Biochemist: The target is the DNA primase/polymerase bifunctional N-terminal domain-containing protein from Streptomyces sp. NHF165.

Its sequence is: MLPTVLSMVLPVPVTASPPALSAGACWLAYSTATPIAVVHAWIRHGVAEVRVPESWAVAEADLVESLHALPLLARARREGPVLIHPESQRAWWLVPASAGHHLADLRRVNVRECGATLLCPAPASYGRGRLWLENPDGSGRLTDPVALGAALSGRLRLPARSAAEGSRA

The starting binder is this nanobody, with each chain numbered sequentially: QVQLQESGGGLVQPGGSLRLSCAASGDISSFRISGWYRQSPGKQRELVATIFYGGLAFHVYSVKGRFTISRENAKNAWYLQMNSLKPEDTGVYYCHAITLNFRDSWGQGTQVTVSS

Predicted starting complex, target first:
Amino acid sequence: MLPTVLSMVLPVPVTASPPALSAGACWLAYSTATPIAVVHAWIRHGVAEVRVPESWAVAEADLVESLHALPLLARARREGPVLIHPESQRAWWLVPASAGHHLADLRRVNVRECGATLLCPAPASYGRGRLWLENPDGSGRLTDPVALGAALSGRLRLPARSAAEGSRA
Amino acid sequence: QVQLQESGGGLVQPGGSLRLSCAASGDISSFRISGWYRQSPGKQRELVATIFYGGLAFHVYSVKGRFTISRENAKNAWYLQMNSLKPEDTGVYYCHAITLNFRDSWGQGTQVTVSS
């Protein structure tokens, strides 16, 4: 529905799939109360202020710790979307709305819930130094907060070479 | 499976320069992360620099301004230009990648020795 309407309203394409939004972009914009405004901001400014809805939350974490956590989560098939901003050394993981309970003990993780904003480009794009290291893909898959907490808290050092090259699930 | 091979390490005096290269066995255009780590004797392997798809780079504080990571998709390679080298930069340098679909790969390492 949304991609068809946007194709009819918006001018000639701004992405690799110009007539319609990607499934990930559609999911992200549609999760907000103002999907058209989000899409217009992506087109006009390269980034949009996405207001965190009631359906998910954002876990803000350190960039380097997140780079180490991502392969562990992916190996366990627990990863969801993660946005990064290298200049500020921050990462933002999309997590279930209830995630604060599971992450409350982690000093270096700040969970932002409904009402906060996430400044982000469209999936598969980058803008203002921000990019999706793991894109929303339209499925609604979010990062498992228990697994995220374990991966972030256990990353005091790099994994052993053989562990880093281990098989994926 | 992507294989990674480092080159360009060696012995250099303090203040000198080296350029490390990482050659990948396949197309790197879809790599999410391309980076360099180093391991000094008796220490854990640590991140040095990372370049993401889209060309954004991150350098750790201890090397910022002296080292520059870059990436050439057409050559399936990325590089670490190391200037103003110090004895504390001595170690084995490993290239690292995270590909699409969540695989990470490591090179075998190249020795960098900075000594007077």

Structural biologist: Every structure and effect on binding here is a computed prediction, presumably a sensible estimate, but not a measurement.

Biochemist: The first mutant combines F52→Y, G54→F and L56→F in CDR2 with F102→R in CDR3. What happens?

Structural biologist: It is predicted to bind far worse, so the starting design remains the incumbent. Originally, binder F52 sits among target L67, I84, P86 and L131, with L56 alongside it. G54 grazes target Y126, and F102 meets target A74 and E134. The mutant cannot be placed reliably. Extra bulk in CDR2 may crowd the hydrophobic patch, but no single edit can be blamed.

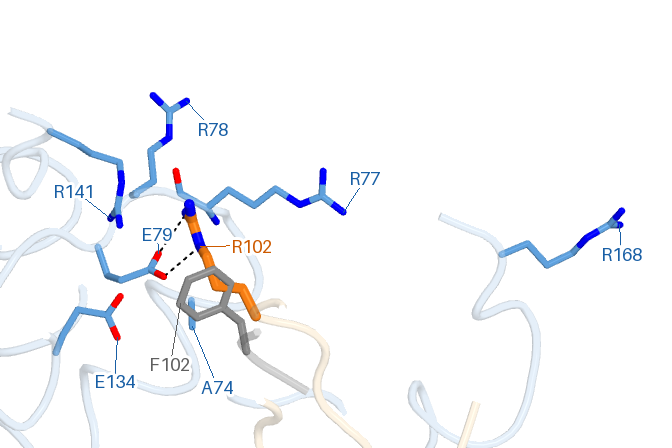
Binder F102→R is shown near target A74, E79 and E134, with the old side chain gray, the new one orange and target residues blue. Each close-up shows one of several predicted models, with close polar atoms joined by dashes; only those that persist from model to model count as bonds in the text.

Biochemist: What about F52→M, Y53→R and F58→Y in CDR2, with D104→R in CDR3?

Structural biologist: Predicted affinity is far lower. In the incumbent, Y53 hydrogen-bonds to the backbone of target W132, F58 rests against target L63, V64, P86 and Q89, and D104 forms a salt bridge with target R75. No dependable arrangement emerges for the mutant. Altering the aromatic residues and reversing a charge beside the target's arginine could both contribute.

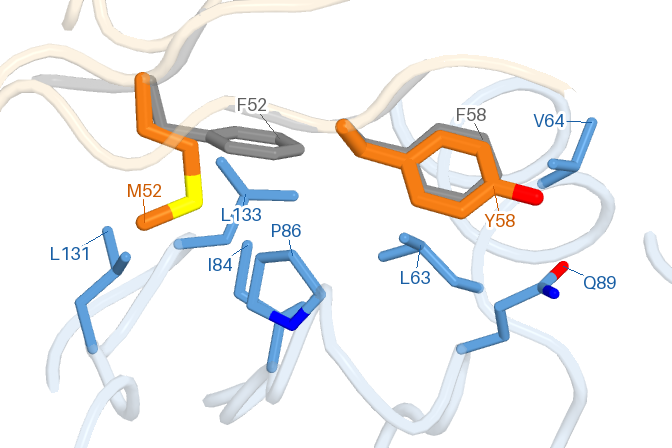
Binder F52→M and F58→Y are overlaid on the earlier pose, beside target L63, V64, I84, P86 and L131.

Biochemist: And R103→Q alone, in CDR3?

Structural biologist: That is predicted to be tolerated, without a gain, so the incumbent stays. Neither side chain keeps a steady contact with the target, which probably explains why removing the charge matters little.

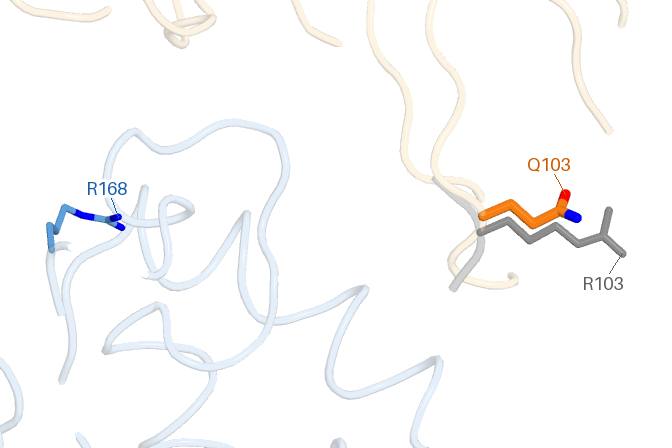
Binder R103→Q is shown with target R168.

Biochemist: What does F58→R do in CDR2?

Structural biologist: The predicted effect is strongly negative. The phenyl ring's contacts around target V64 and P86 disappear, and the nanobody adopts a different pose, with R58 forming salt bridges to target E79 and E134. A charged group probably suits the original greasy surface poorly, and the new ion pairs apparently fail to compensate.

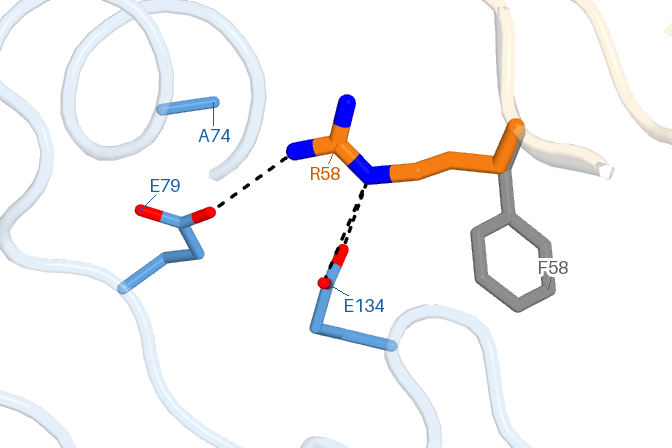
Binder F58→R appears with target A74, E79 and E134, the old binder overlaid on the new pose.

Biochemist: How does D104→E fare in CDR3?

Structural biologist: It is predicted to bind better, and becomes the incumbent. Aspartate pairs with target R75, whereas glutamate lies against target P71 in a shifted pose. The edit keeps the charge and adds a methylene, so the extra reach may let the loop settle more comfortably against the helix. That particular salt bridge seems dispensable.

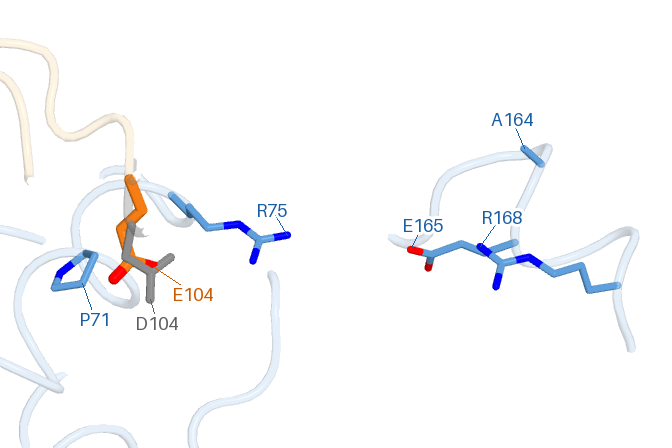
Binder D104→E is shown with target P71 and R75.

Biochemist: With E104 carried forward, what about N101→R in the same loop?

Structural biologist: Predicted affinity is about the same, and the edit is left behind. Neither asparagine nor arginine engages the target consistently, so the added charge seems to find no lasting partner.

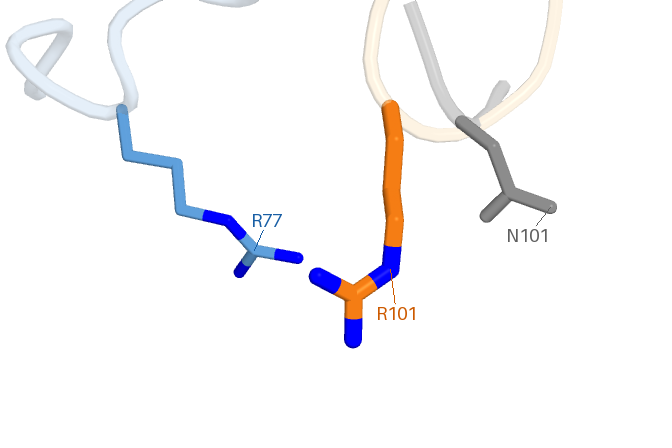
Binder N101→R appears with target R77, the old binder overlaid on the new pose.

Biochemist: Suppose T50→L, F52→L and L56→P in CDR2 come with F102→T in CDR3?

Structural biologist: Together they are predicted to be very damaging. In the incumbent, T50 only brushes target L67, F52 and L56 both cover target P86 and L131, and F102 reaches target L70, A74, E79 and E134. Where the mutant sits is uncertain. Losing the rings may leave gaps, and proline may distort CDR2, but these effects cannot be separated.

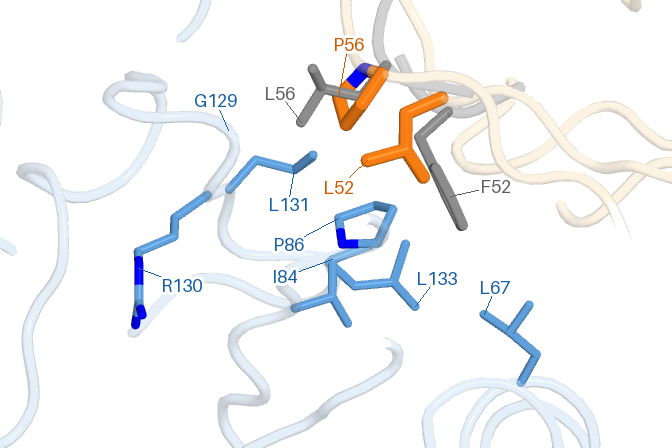
Binder F52→L and L56→P are overlaid on the earlier pose, near target L67, I84, P86 and L131.

Biochemist: What happens with L56→F by itself?

Structural biologist: The predicted effect is neutral, so leucine stays. Both side chains touch target G129 and L131, but phenylalanine trades target P86 for Y126. The pose shifts, and binder Y53 also reaches that tyrosine. This looks like an even exchange of hydrophobic contacts.

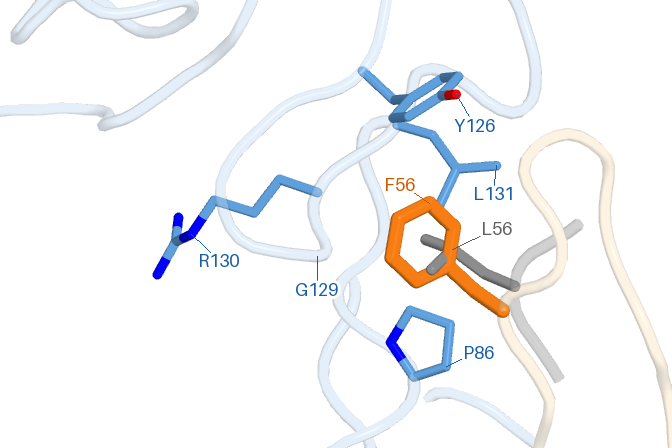
Binder L56→F is shown among target P86, Y126, G129 and L131.

Biochemist: And F58→K?

Structural biologist: This mutant is predicted to bind far worse. Where phenylalanine covers target L63, V64, P86 and Q89, lysine ends up in another pose, against target Y30 and P35 and hydrogen-bonded to the backbone of target T32. As with arginine, the likely lesson is that a flexible cation cannot replace a ring on that largely nonpolar patch.

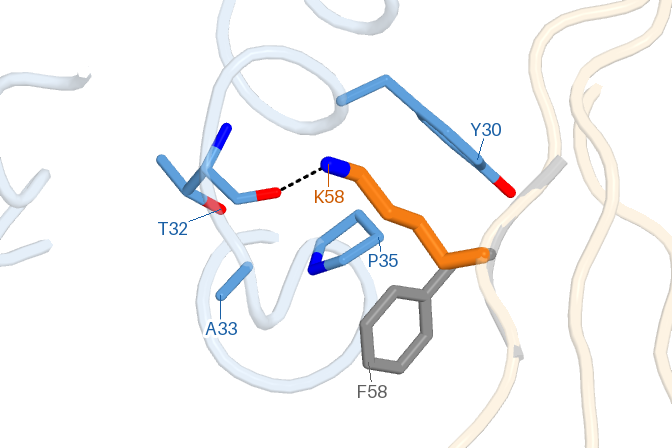
Binder F58→K appears with target Y30, T32 and P35, the old binder overlaid on the new pose.

Biochemist: What does I98→Y do in CDR3?

Structural biologist: Predicted affinity is essentially unchanged, and the incumbent holds. Isoleucine touches target P71. Tyrosine keeps that contact, adds target L70 and A74, and hydrogen-bonds to target E134. However, the pose shifts and binder F102 loses target L70, so the larger ring may partly be taking over surface that the binder already covers.

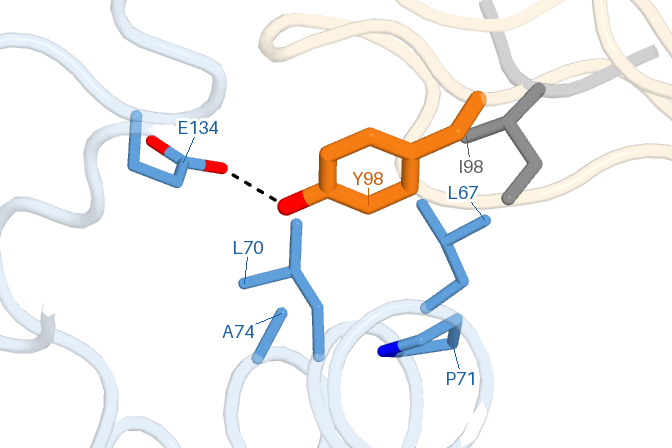
Binder I98→Y is shown with target L70, P71, A74 and E134.

Biochemist: How about G54→M in CDR2?

Structural biologist: It is predicted to bind about equally well, and is not kept. Glycine hardly reaches target Y126, while methionine lies against target S125 and Y126. Binder L56 also meets that tyrosine as the pose shifts. The added contact brings no evident benefit, perhaps because ordering a long, flexible side chain has a cost.

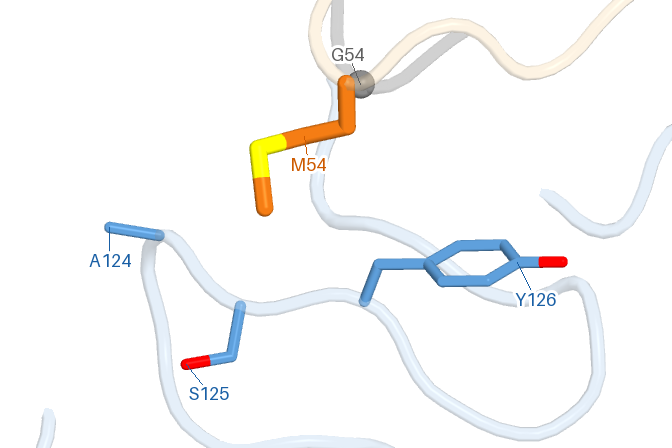
Binder G54→M is shown beside target A124, S125 and Y126.

Biochemist: And I98→M, back in CDR3?

Structural biologist: The predicted effect is positive, so M98 joins E104 in the incumbent. Both isoleucine and methionine contact target P71, so the contacts alone do not explain the gain. Possibly an unbranched, adaptable chain fits against this helix more easily than branched isoleucine or bulky tyrosine.

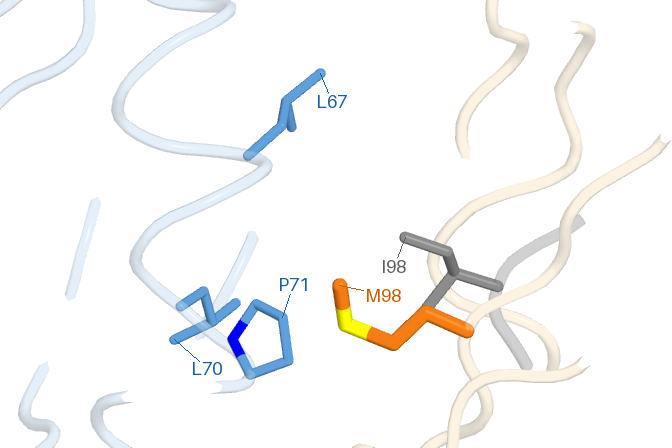
Binder I98→M is shown with target L67, L70 and P71.

Biochemist: What comes of R32→P in CDR1, together with F52→R, F58→P and F102→I?

Structural biologist: Predicted affinity is much lower. The incumbent's R32 forms a salt bridge with target E134 and a hydrogen bond to the backbone of target L133, while its phenylalanines cover mostly hydrophobic surface. The mutant has no trustworthy placement. Charge at binder position 52, lost rings and backbone strain from proline are all plausible causes.

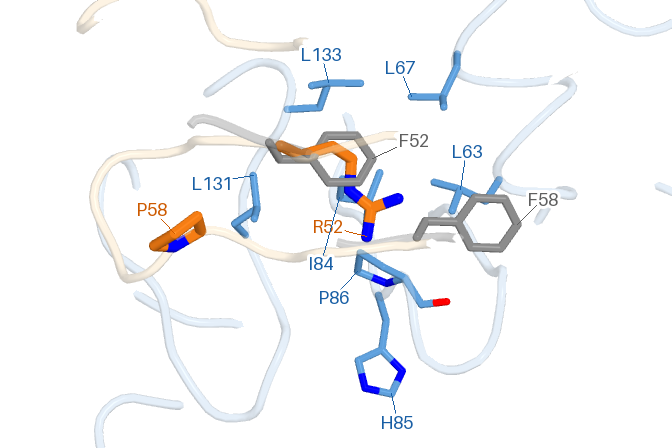
Binder F52→R and F58→P are overlaid on the earlier pose, near target L63, L67, I84 and P86.

Biochemist: What about R32→H, F52→Y, F58→I and M98→S?

Structural biologist: That combination is predicted to be severely damaging, and the incumbent stays. The modelled complex is too uncertain to assign new contacts. Tyrosine might push a hydroxyl into the hydrophobic patch around target I84, while isoleucine and serine offer less surface to target V64 and P71, respectively. Histidine is unlikely to reproduce arginine's salt bridge. Any of these might contribute.

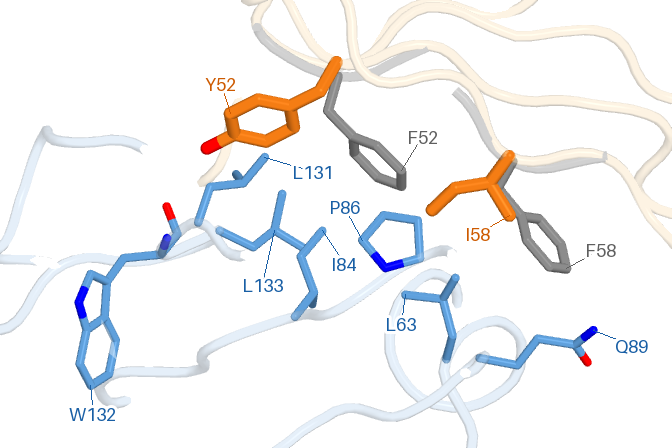
Binder F52→Y and F58→I are overlaid on the earlier pose, beside target L63, I84, P86 and L131.

Biochemist: And R32→K and I33→V in CDR1, with G54→V and L56→A in CDR2?

Structural biologist: This set is predicted to be advantageous, and becomes the incumbent. Binder K32 gives up arginine's salt bridge and hydrogen bond, only skimming target L133 and N135. V33 keeps isoleucine's contact with target L133. V54 now rests on target Y126 and L131, where glycine has no steady contact, while A56 retains target Y126 but releases P86, G129 and L131.

Elsewhere, binder M98 gains target L67, and binder F102 trades target E79 for L133. Moving bulk from position 56 to 54, while trimming CDR1, may seat the nanobody more snugly on the hydrophobic surface, though the credit belongs to the whole set.

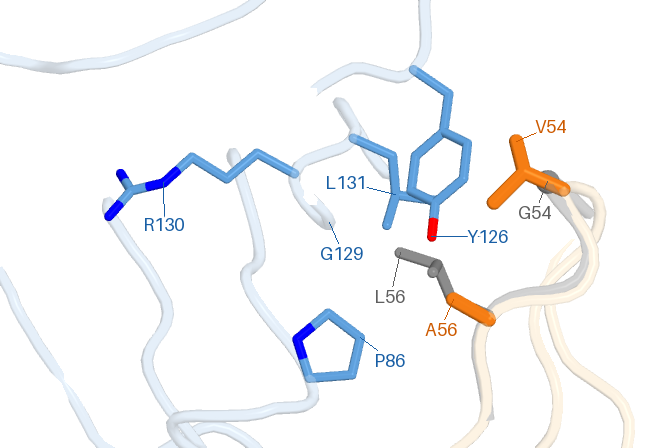
Binder L56→A and G54→V are shown with target P86, Y126, G129 and L131.

Biochemist: Which design comes out best overall?

Structural biologist: This incumbent, carrying R32→K, I33→V, G54→V, L56→A, I98→M and D104→E. It is predicted to bind far better than the start, and its interface is modelled with confidence.

Its sequence is: QVQLQESGGGLVQPGGSLRLSCAASGDISSFKVSGWYRQSPGKQRELVATIFYVGAAFHVYSVKGRFTISRENAKNAWYLQMNSLKPEDTGVYYCHAMTLNFRESWGQGTQVTVSS

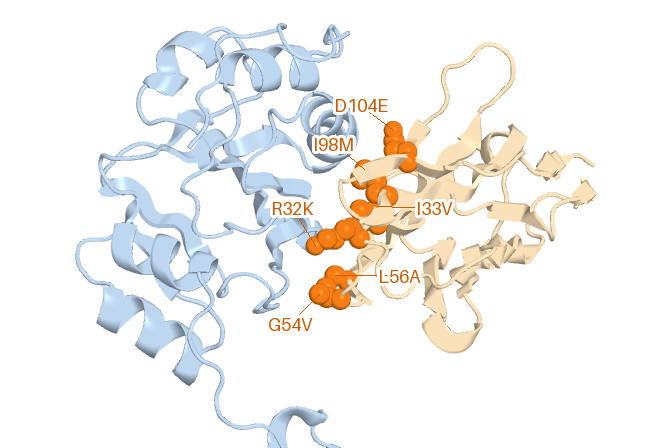
The whole final complex shows the target in pale blue and the binder in pale orange, with side chains that differ from the start as orange spheres.

Biochemist: So what does this target want from a binder?

Structural biologist: The predictions favor an aromatic core in CDR2: F52 against target L63, L67, I84 and P86, F58 against target L63, V64, P86 and Q89, and Y53 on target L131, hydrogen-bonded to the backbone of target W132. In CDR3, F102 covers target L70, A74, L133 and E134. The case for F58 is clearest, since the other rings change only in combinations. The framework supplies Y37 against target H68 and L47 against target V64, although neither is varied.

Around that core, they favor methionine at binder position 98 and glutamate at 104, both by target P71. Compact V33, V54 and A56, taken together with K32, suit the surface around target Y126, L131 and L133. Binder positions 101 and 103 appear permissive.

The predictions argue against a positive charge at binder position 58, and against changing F52 along with several other interface residues. They also caution against valuing a salt bridge or an extra contact for its own sake, because the fit of the hydrophobic surface seems to matter more.